Researcher: The target is the ribosomal processing cysteine protease Prp from Alicyclobacillaceae: MIQLDVYEQAGRIRRFTVRGHAGAGPAGRDIVCAAVSALVLNAINSCEVLLGCPLAVDDDGETLVCEVPAGTRDPEGVQLLLESMVFGVKQTADAHPRHVAVRTRSV

The starting design is an antibody Fv: VH: QVQLQQWGAGLLKPSETLSLTCAVYGGSFSGYLWSWIRQPPGKGLEWIGEINNKGITNYNPSLKSRVTMSVDTSKNQFSLKVSSVTAADTAVYFCAREDRDILALDVWGKGTTVTVSS VL: QSVLTQPPSASGTPGQRVSISCSGSSSNIGRNNVWWYQQLPGTAPKLLIFDNDERPSGVPDRFSGSKSGTSASLAISGLRSEDEADYYCAADDDSLVGHVFGTGTKVTVL

In silico complex, binder last:
Amino acid sequence: MIQLDVYEQAGRIRRFTVRGHAGAGPAGRDIVCAAVSALVLNAINSCEVLLGCPLAVDDDGETLVCEVPAGTRDPEGVQLLLESMVFGVKQTADAHPRHVAVRTRSV
Amino acid sequence: QVQLQQWGAGLLKPSETLSLTCAVYGGSFSGYLWSWIRQPPGKGLEWIGEINNKGITNYNPSLKSRVTMSVDTSKNQFSLKVSSVTAADTAVYFCAREDRDILALDVWGKGTTVTVSS
Amino acid sequence: QSVLTQPPSASGTPGQRVSISCSGSSSNIGRNNVWWYQQLPGTAPKLLIFDNDERPSGVPDRFSGSKSGTSASLAISGLRSEDEADYYCAADDDSLVGHVFGTGTKVTVL
């Protein structure tokens, strides 16, 4: 199962993690994994390229960790792109509930 | 508090169709997965399948050919059918809710004993 | 069929620590979180542990879970007569795309 964990502070996304095995799996899982990866990478890359706001990313091949750096110059734009990502992954989870899960935690 | 109330016929003959219903009280039907689990006498738990409020299902592969689940969102109910029953289908059947934040079956019905005569 | 193996029984005297193993594979425990359910005699199962080691509200802290590799463990410290029950581990299995339960362990308080 692909698992997106979203960490919020004062209602704003500060950090998220994506866990799950990429590449190998049952029929249909590869398509779902690709959909989640595209949503996640689009959000990260759009923050950097479109807003000039690079995110702090660490990917060990099993878990991707992404954080919003302190002092980000466009916090509202970054928040919108991250909320759009979470919305898209939630819709994917609704369609594929045993392949994708989304959890939100307050920090 | 969310409560699950379940009902259905408890005594069946071989080849009949088992039919059980679970009603959800005191909580939202959307945003959860709704599951059926069975337990044969003196044996362990077996997951049968799950359904969401949009009718999307996942079934235990060993049972998939005989299992159908459905939802009635207007009544906050979900149902299980098991076709072509045999004595091996004799069990206590539970309905349960999966909370998507903890990914666990956090609310269970009380169970319905189903006996298939030999 | 279940792919999670548990010992069929475990026992202890009041106040002792009892541990229950759960042996799985890379397709389930190795990749996914583990849950534990308690089933008191004649009742429905109750969620005891989620996310390997987290307790829901109302579960005493003498119940603890752990996971290492493809195996998980439930520990009951300060064993009490009311802990006499069947205990099941559970996990998602990525190859089956579904839930699997352990074989179950009957805990007896001597």
């Amino acid at each position: 199962m692909i698992q997106l964990d979203v960490y919020e502070q004062a209602g704003r996304i500060r950090r998220f993690t994506v866990r799950g095995h990429a590449g190998a799996g049952p029929a249909g899982r590869d398509i779902v994994c690709a959909a989640v990866s595209a949503l996640v990478l689009n959000a990260i890359n759009s923050c950097e390229v479109l807003l000039g706001c690079p995110l702090a990313v660490d990917d060990d091949g099993e878990t991707l960790v992404c954080e919003v750096p302190a002092g980000t110059r466009d916090p509202e734009g970054v928040q919108l792109l991250l909320e759009s990502m979470v919305f898209g992954v939630k819709q994917t989870a609704d369609a594929h509930p045993r392949h994708v899960a989304v959890r939100t935690r307050s920090v | 508090q969310v409560q699950l109330q379940q009902w259905g016929a408890g005594l069946l003959k071989p080849s009949e169709t088992l039919s059980l219903t679970c009603a959800v009280y005191g909580g939202s039907f959307s945003g959860y997965l709704w599951s059926w689990i069975r337990q044969p006498p003196g044996k362990g738990l077996e997951w049968i399948g799950e359904i969401n409020n949009k009718g999307i299902t996942n079934y235990n592969p060993s049972l998939k050919s005989r299992v159908t689940m459905s939802v009635d969102t207007s009544k906050n109910q979900f149902s299980l059918k098991v076709s072509s029953v045999t004595a091996a289908d004799t069990a206590v059947y539970f309905c349960a809710r999966e909370d998507r934040d903890i990914l666990a079956l956090d609310v269970w019905g009380k169970g319905t004993t189903v006996t298939v005569s030999s | 069929q279940s792919v999670l193996t548990q010992p069929p029984s475990a026992s202890g005297t009041p106040g002792q620590r009892v541990s229950i193993s759960c042996s799985g594979s890379s397709s389930n425990i190795g990749r996914n979180n583990v849950w534990w359910y308690q089933q008191l005699p004649g009742t429905a199962p109750k969620l005891l542990i989620f996310d390997n080691d987290e307790r829901p509200s109302g579960v005493p802290d003498r119940f603890s879970g752990s996971k290492s590799g493809t195996s998980a463990s439930l520990a009951i410290s300060g064993l009490r007569s009311e802990d006499e029950a069947d205990y099941y581990c559970a996990a998602d299995d990525d190859s089956l795309v579904g839930h699997v339960f352990g074989t179950g362990t009957k805990v007896t308080v001597l």

How does it sit on the target?

Modeller: The structures and the changes in binding are all computed, not measured. Numbering runs sequentially along each chain.

The antibody gathers around a target loop carrying P97 and R98. Target R98 forms salt bridges with heavy-chain E50, heavy-chain E98 and light-chain D92, while heavy-chain L33 and I56 rest against target P97. Heavy-chain R100 hydrogen bonds to the backbone of target P97 and V100. Heavy-chain N52 and K54 hold target D94 in the preceding helix, heavy-chain L103 and light-chain D51 meet the following strand around target R103, and light-chain D94 reaches the backbone of target M1. This design is our first reference.

Researcher: What does heavy-chain E98->D do, in CDR-H3?

Modeller: The predicted effect is negative. Aspartate keeps the charge but is a carbon shorter, so it may struggle to reach target R98 as the glutamate does. That is an inference, since the mutant has no reliable structure.

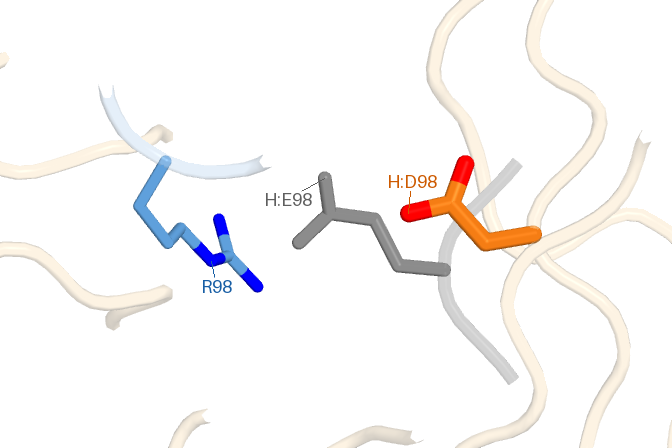
Heavy-chain E98->D beside target R98, with the old side chain gray, the new one orange and the target residue blue. Only one of the repeated predictions is pictured each time, with dashes for its possible hydrogen bonds; a bond that most other predictions lack is treated as absent in the text.

Researcher: And heavy-chain I56->K + D101->G?

Modeller: The modelled interaction gets much weaker. In the reference, the CDR-H2 isoleucine lies against target P97, and the CDR-H3 aspartate only grazes target V102 and R103. Lysine puts a charge at a nonpolar contact and glycine may loosen its loop, but the mutant's placement is uncertain and neither substitution can be blamed alone.

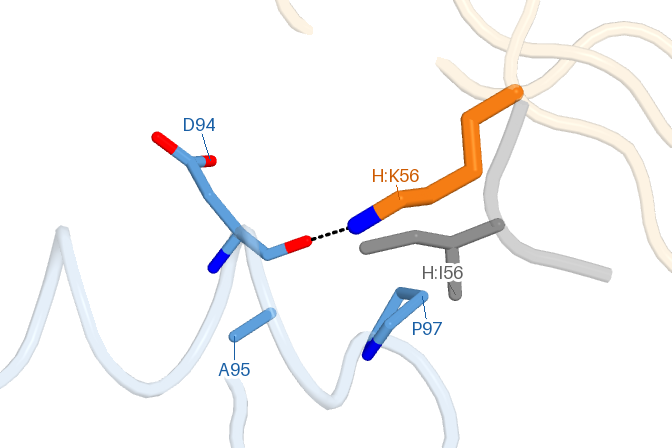
Heavy-chain I56->K with target D94, A95 and P97.

Researcher: What about light-chain D92->G, in CDR-L3?

Modeller: It has a large negative predicted effect. The aspartate both touches target R98 and pairs with its charge, and glycine has no side chain for either job. That is a plausible cause, though there is no dependable pose to check.

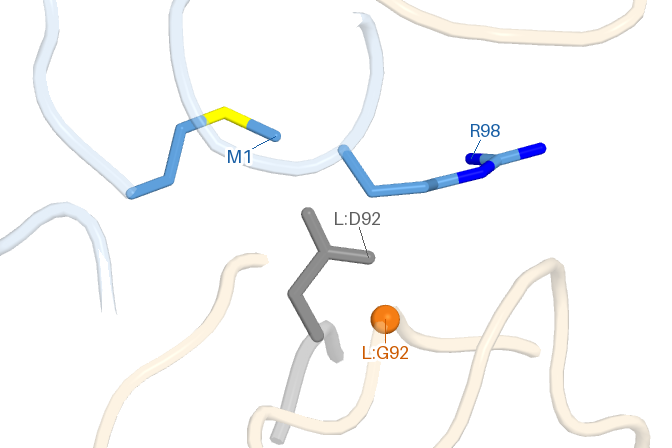
Light-chain D92->G with target M1 and R98.

Researcher: How does heavy-chain I56->V + light-chain V97->D fare?

Modeller: The predicted effect is about neutral, so the reference stays. The smaller heavy-chain valine still meets target P97 and also touches A95. In CDR-L3, the new aspartate trades packing against target R98 for a backbone hydrogen bond with it and a hydrogen bond to target H99. Among other shifts, heavy-chain N58 gains contact with target R98 while heavy-chain E98 loses its salt bridge. The gains and losses may cancel.

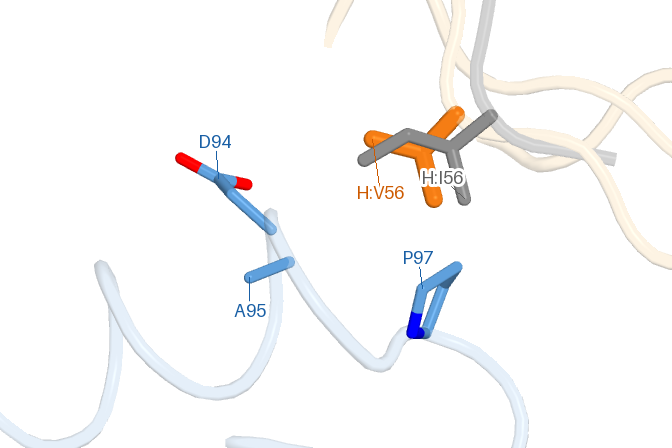
Heavy-chain I56->V with target D94, A95 and P97.

Researcher: And light-chain V97->R by itself?

Modeller: The modelled interaction gets weaker. The valine sits against target R98, so arginine would bring bulk and positive charge next to another arginine. Repulsion would fit the tolerance of aspartate in the previous pair, but the new contacts cannot be established.

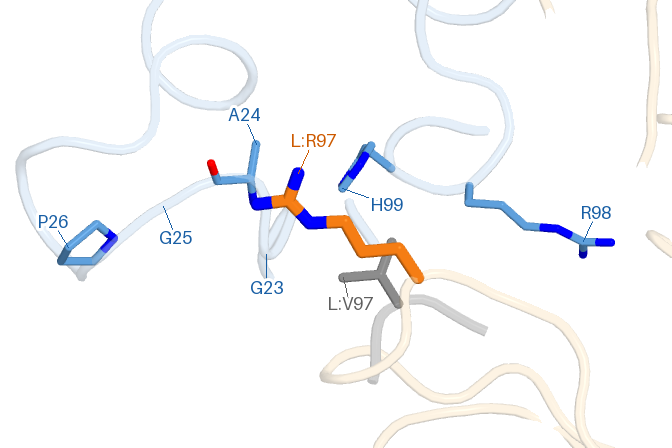
Light-chain V97->R with target G23, A24, G25, P26, R98 and H99.

Researcher: What happens with light-chain H99->V, further along CDR-L3?

Modeller: The predicted effect is positive, and this mutant becomes the reference. Histidine and valine both only brush target R98, so the contacts do not explain the gain. A small nonpolar side chain may simply fit better at the edge of that site.

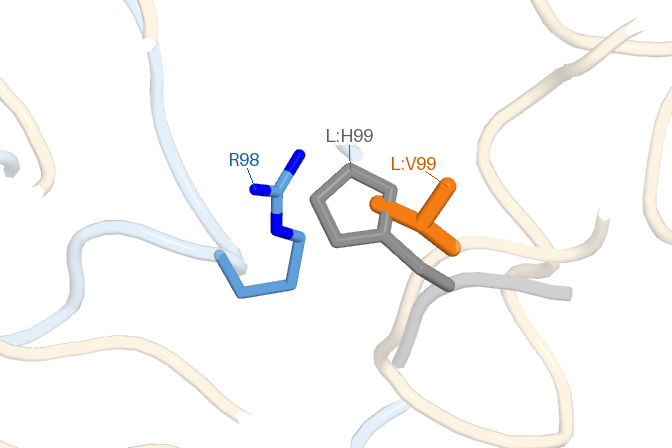
Light-chain H99->V beside target R98.

Researcher: On that background, what does heavy-chain E50->D do?

Modeller: The modelled interaction gets stronger, and the substitution is carried forward. This CDR-H2 position keeps its salt bridge with target R98, and heavy-chain N58 now lies against that arginine too. Heavy-chain R100 loses its bond to the backbone of target V100, and light-chain D92 loses its packing against target R98 while keeping the salt bridge. The shorter acid may let the arginine settle more comfortably.

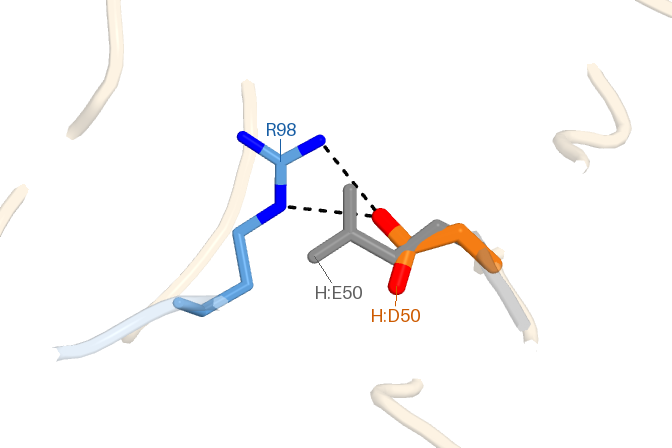
Heavy-chain E50->D beside target R98.

Researcher: And heavy-chain D50->W at the same spot?

Modeller: The predicted effect is strongly negative. Tryptophan cannot replace the salt bridge with target R98, and its large ring may crowd the site, although the mutant cannot be placed with confidence.

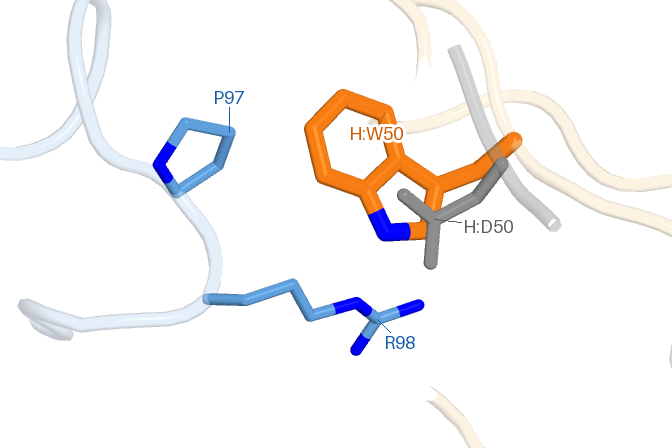
Heavy-chain D50->W with target P97 and R98.

Researcher: What about heavy-chain R100->V, in CDR-H3?

Modeller: The modelled interaction gets far weaker. The arginine hydrogen bonds to the backbone of target P97, despite lying near the like charge of target R98. Valine removes both features and only skims target V102 and R103. The backbone bond seems to outweigh any repulsion.

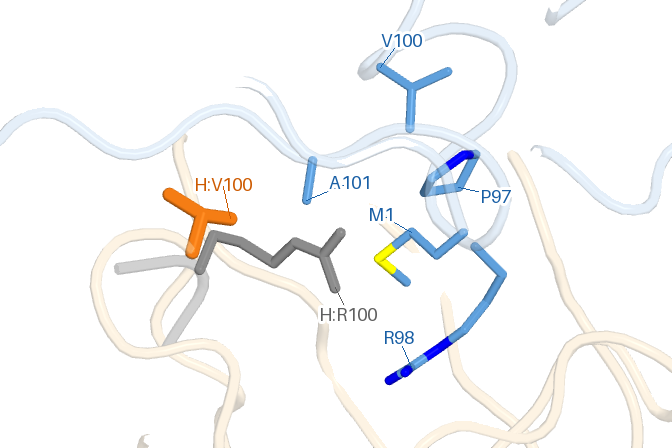
Heavy-chain R100->V with target M1, P97, R98, V100 and A101.

Researcher: And heavy-chain R100->F?

Modeller: Here too the predicted effect is large and negative. Phenylalanine makes only glancing contact with target P97 and R103, and light-chain D92 loses its contact with target M1. Neither a small nor a large nonpolar residue replaces arginine, which suggests that this position needs a long hydrogen bond donor.

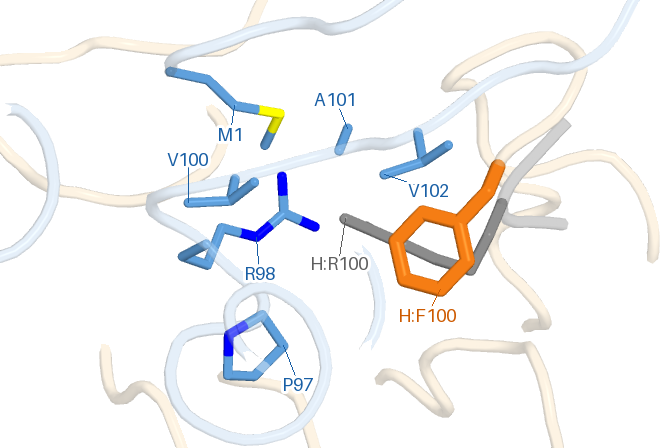
Heavy-chain R100->F with target M1, P97, R98, V100, A101 and V102.

Researcher: How does light-chain D92->P compare with the reference?

Modeller: It makes the modelled interaction weaker. The aspartate now rests against target M1 as well as pairing with target R98. Proline keeps the first contact but gives up the salt bridge, which probably accounts for the loss.

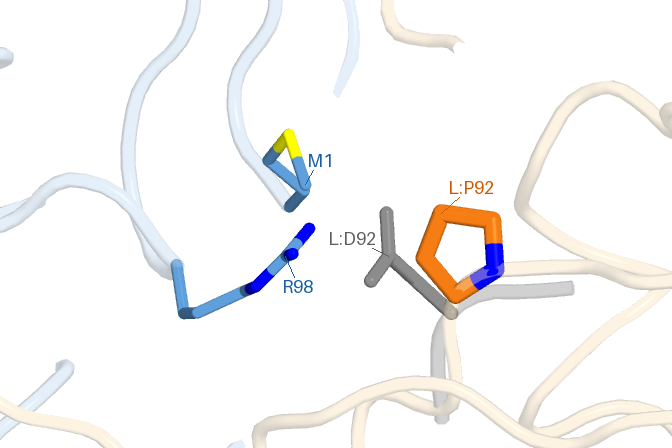
Light-chain D92->P with target M1 and R98.

Researcher: What does light-chain V99->K do?

Modeller: Its predicted effect is negative. Where valine scarcely meets target R98, lysine places a positive charge close to it. Heavy-chain R100 gains packing against target P97 and regains its bond to the backbone of target V100, but that apparently does not offset the repulsion.

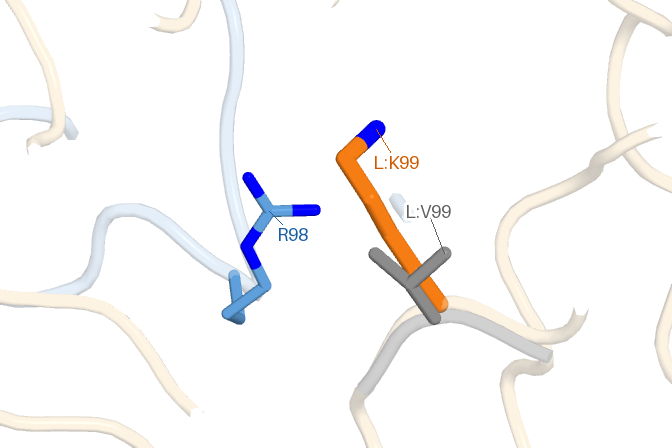
Light-chain V99->K beside target R98.

Researcher: And light-chain D92->Y?

Modeller: The modelled interaction gets weaker. Tyrosine lies against both target M1 and R98, but the salt bridge goes, as does the contact between light-chain V97 and target R98. Packing alone seems a poor substitute for a polar bond here.

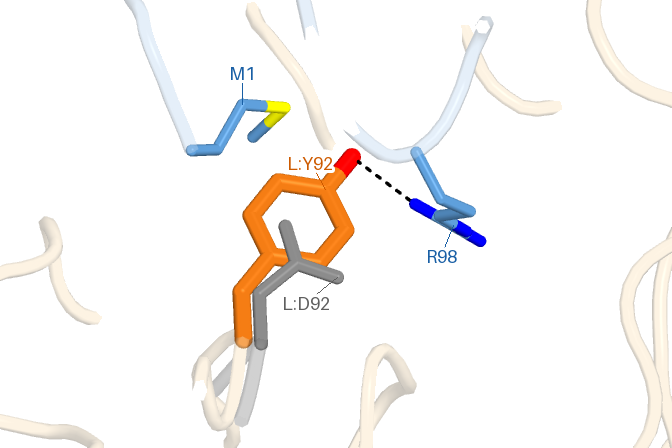
Light-chain D92->Y with target M1 and R98.

Researcher: What comes of heavy-chain D101->K?

Modeller: The modelled interaction is essentially unchanged, and the reference stays. The aspartate has a backbone hydrogen bond with target R105, whereas lysine just grazes target R103. Neither that bond nor the negative charge appears essential.

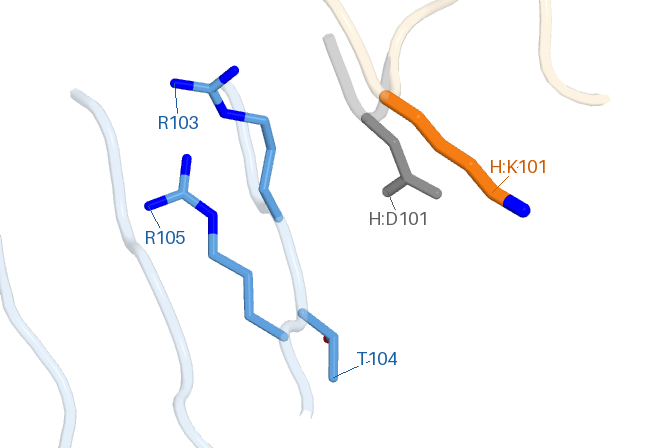
Heavy-chain D101->K with target R103, T104 and R105.

Researcher: And heavy-chain L33->I + D101->Q?

Modeller: The predicted effect is positive, and both substitutions enter the reference. In CDR-H1, isoleucine covers target P97 as leucine does. Glutamine replaces the bond to target R105 with hydrogen bonds to the backbone of target V102 and T104, and lies along R103. Heavy-chain L103 also gains contact with target Q3. An amide can both donate and accept hydrogen bonds, which suits an exposed strand, but no mutant separates the two substitutions.

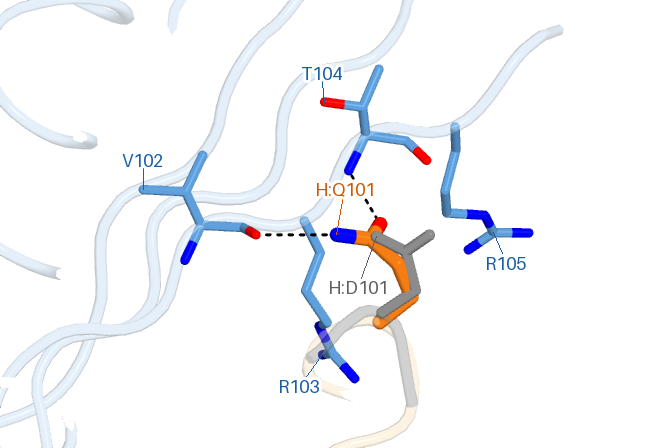
Heavy-chain D101->Q with target V102, R103, T104 and R105.

Researcher: What about light-chain D92->Q?

Modeller: The predicted effect is roughly neutral, so the aspartate stays. Glutamine keeps the contact with target M1 and, in place of the salt bridge, rests against target R98 and hydrogen bonds to both its side chain and its backbone. Heavy-chain L103 also reaches target M1. Set beside glycine, proline and tyrosine, this suggests that the position needs a polar bond to target R98, with or without a charge.

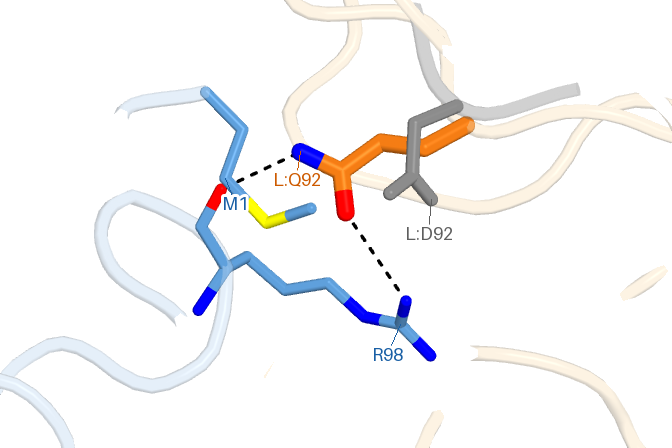
Light-chain D92->Q with target M1 and R98.

Researcher: Which design comes out best overall?

Modeller: The one carrying heavy-chain L33->I + E50->D + D101->Q and light-chain H99->V. Its modelled interaction is far stronger than that of the starting design, and its interface is predicted with confidence.

Its sequence is: VH: QVQLQQWGAGLLKPSETLSLTCAVYGGSFSGYIWSWIRQPPGKGLEWIGDINNKGITNYNPSLKSRVTMSVDTSKNQFSLKVSSVTAADTAVYFCAREDRQILALDVWGKGTTVTVSS VL: QSVLTQPPSASGTPGQRVSISCSGSSSNIGRNNVWWYQQLPGTAPKLLIFDNDERPSGVPDRFSGSKSGTSASLAISGLRSEDEADYYCAADDDSLVGVVFGTGTKVTVL

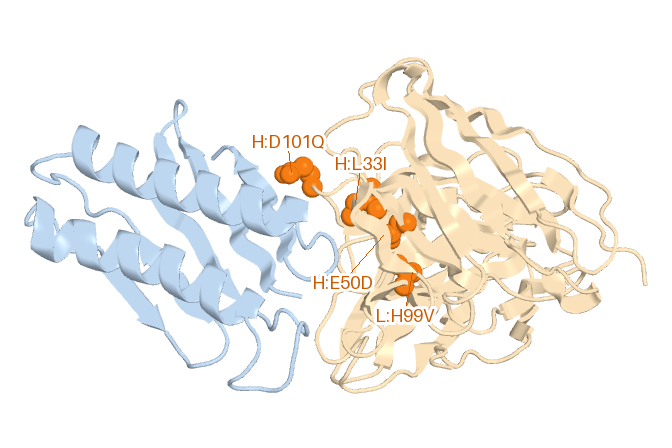
The whole final complex, with the target pale blue, the binder pale orange and the side chains that differ from the start as orange spheres.

Researcher: So what does this target want from a binder?

Modeller: The predictions favor an acidic, polar pocket around target R98, with aspartate at heavy-chain 50, glutamate at heavy-chain 98, and aspartate or glutamine at light-chain 92. Length appears to matter, since shortening the acid helps at heavy-chain 50 and hurts at heavy-chain 98. At the pocket's edge, they prefer valine at light-chain 99.

They also favor branched nonpolar residues at heavy-chain 33 and 56 against target P97, and side chains that bond to the target's backbone: arginine at heavy-chain 100 and, less certainly, glutamine at heavy-chain 101. They count against positive charge at light-chain 97 or 99, tryptophan at heavy-chain 50, nonpolar residues at heavy-chain 100, and residues at light-chain 92 that give up polar bonding to target R98.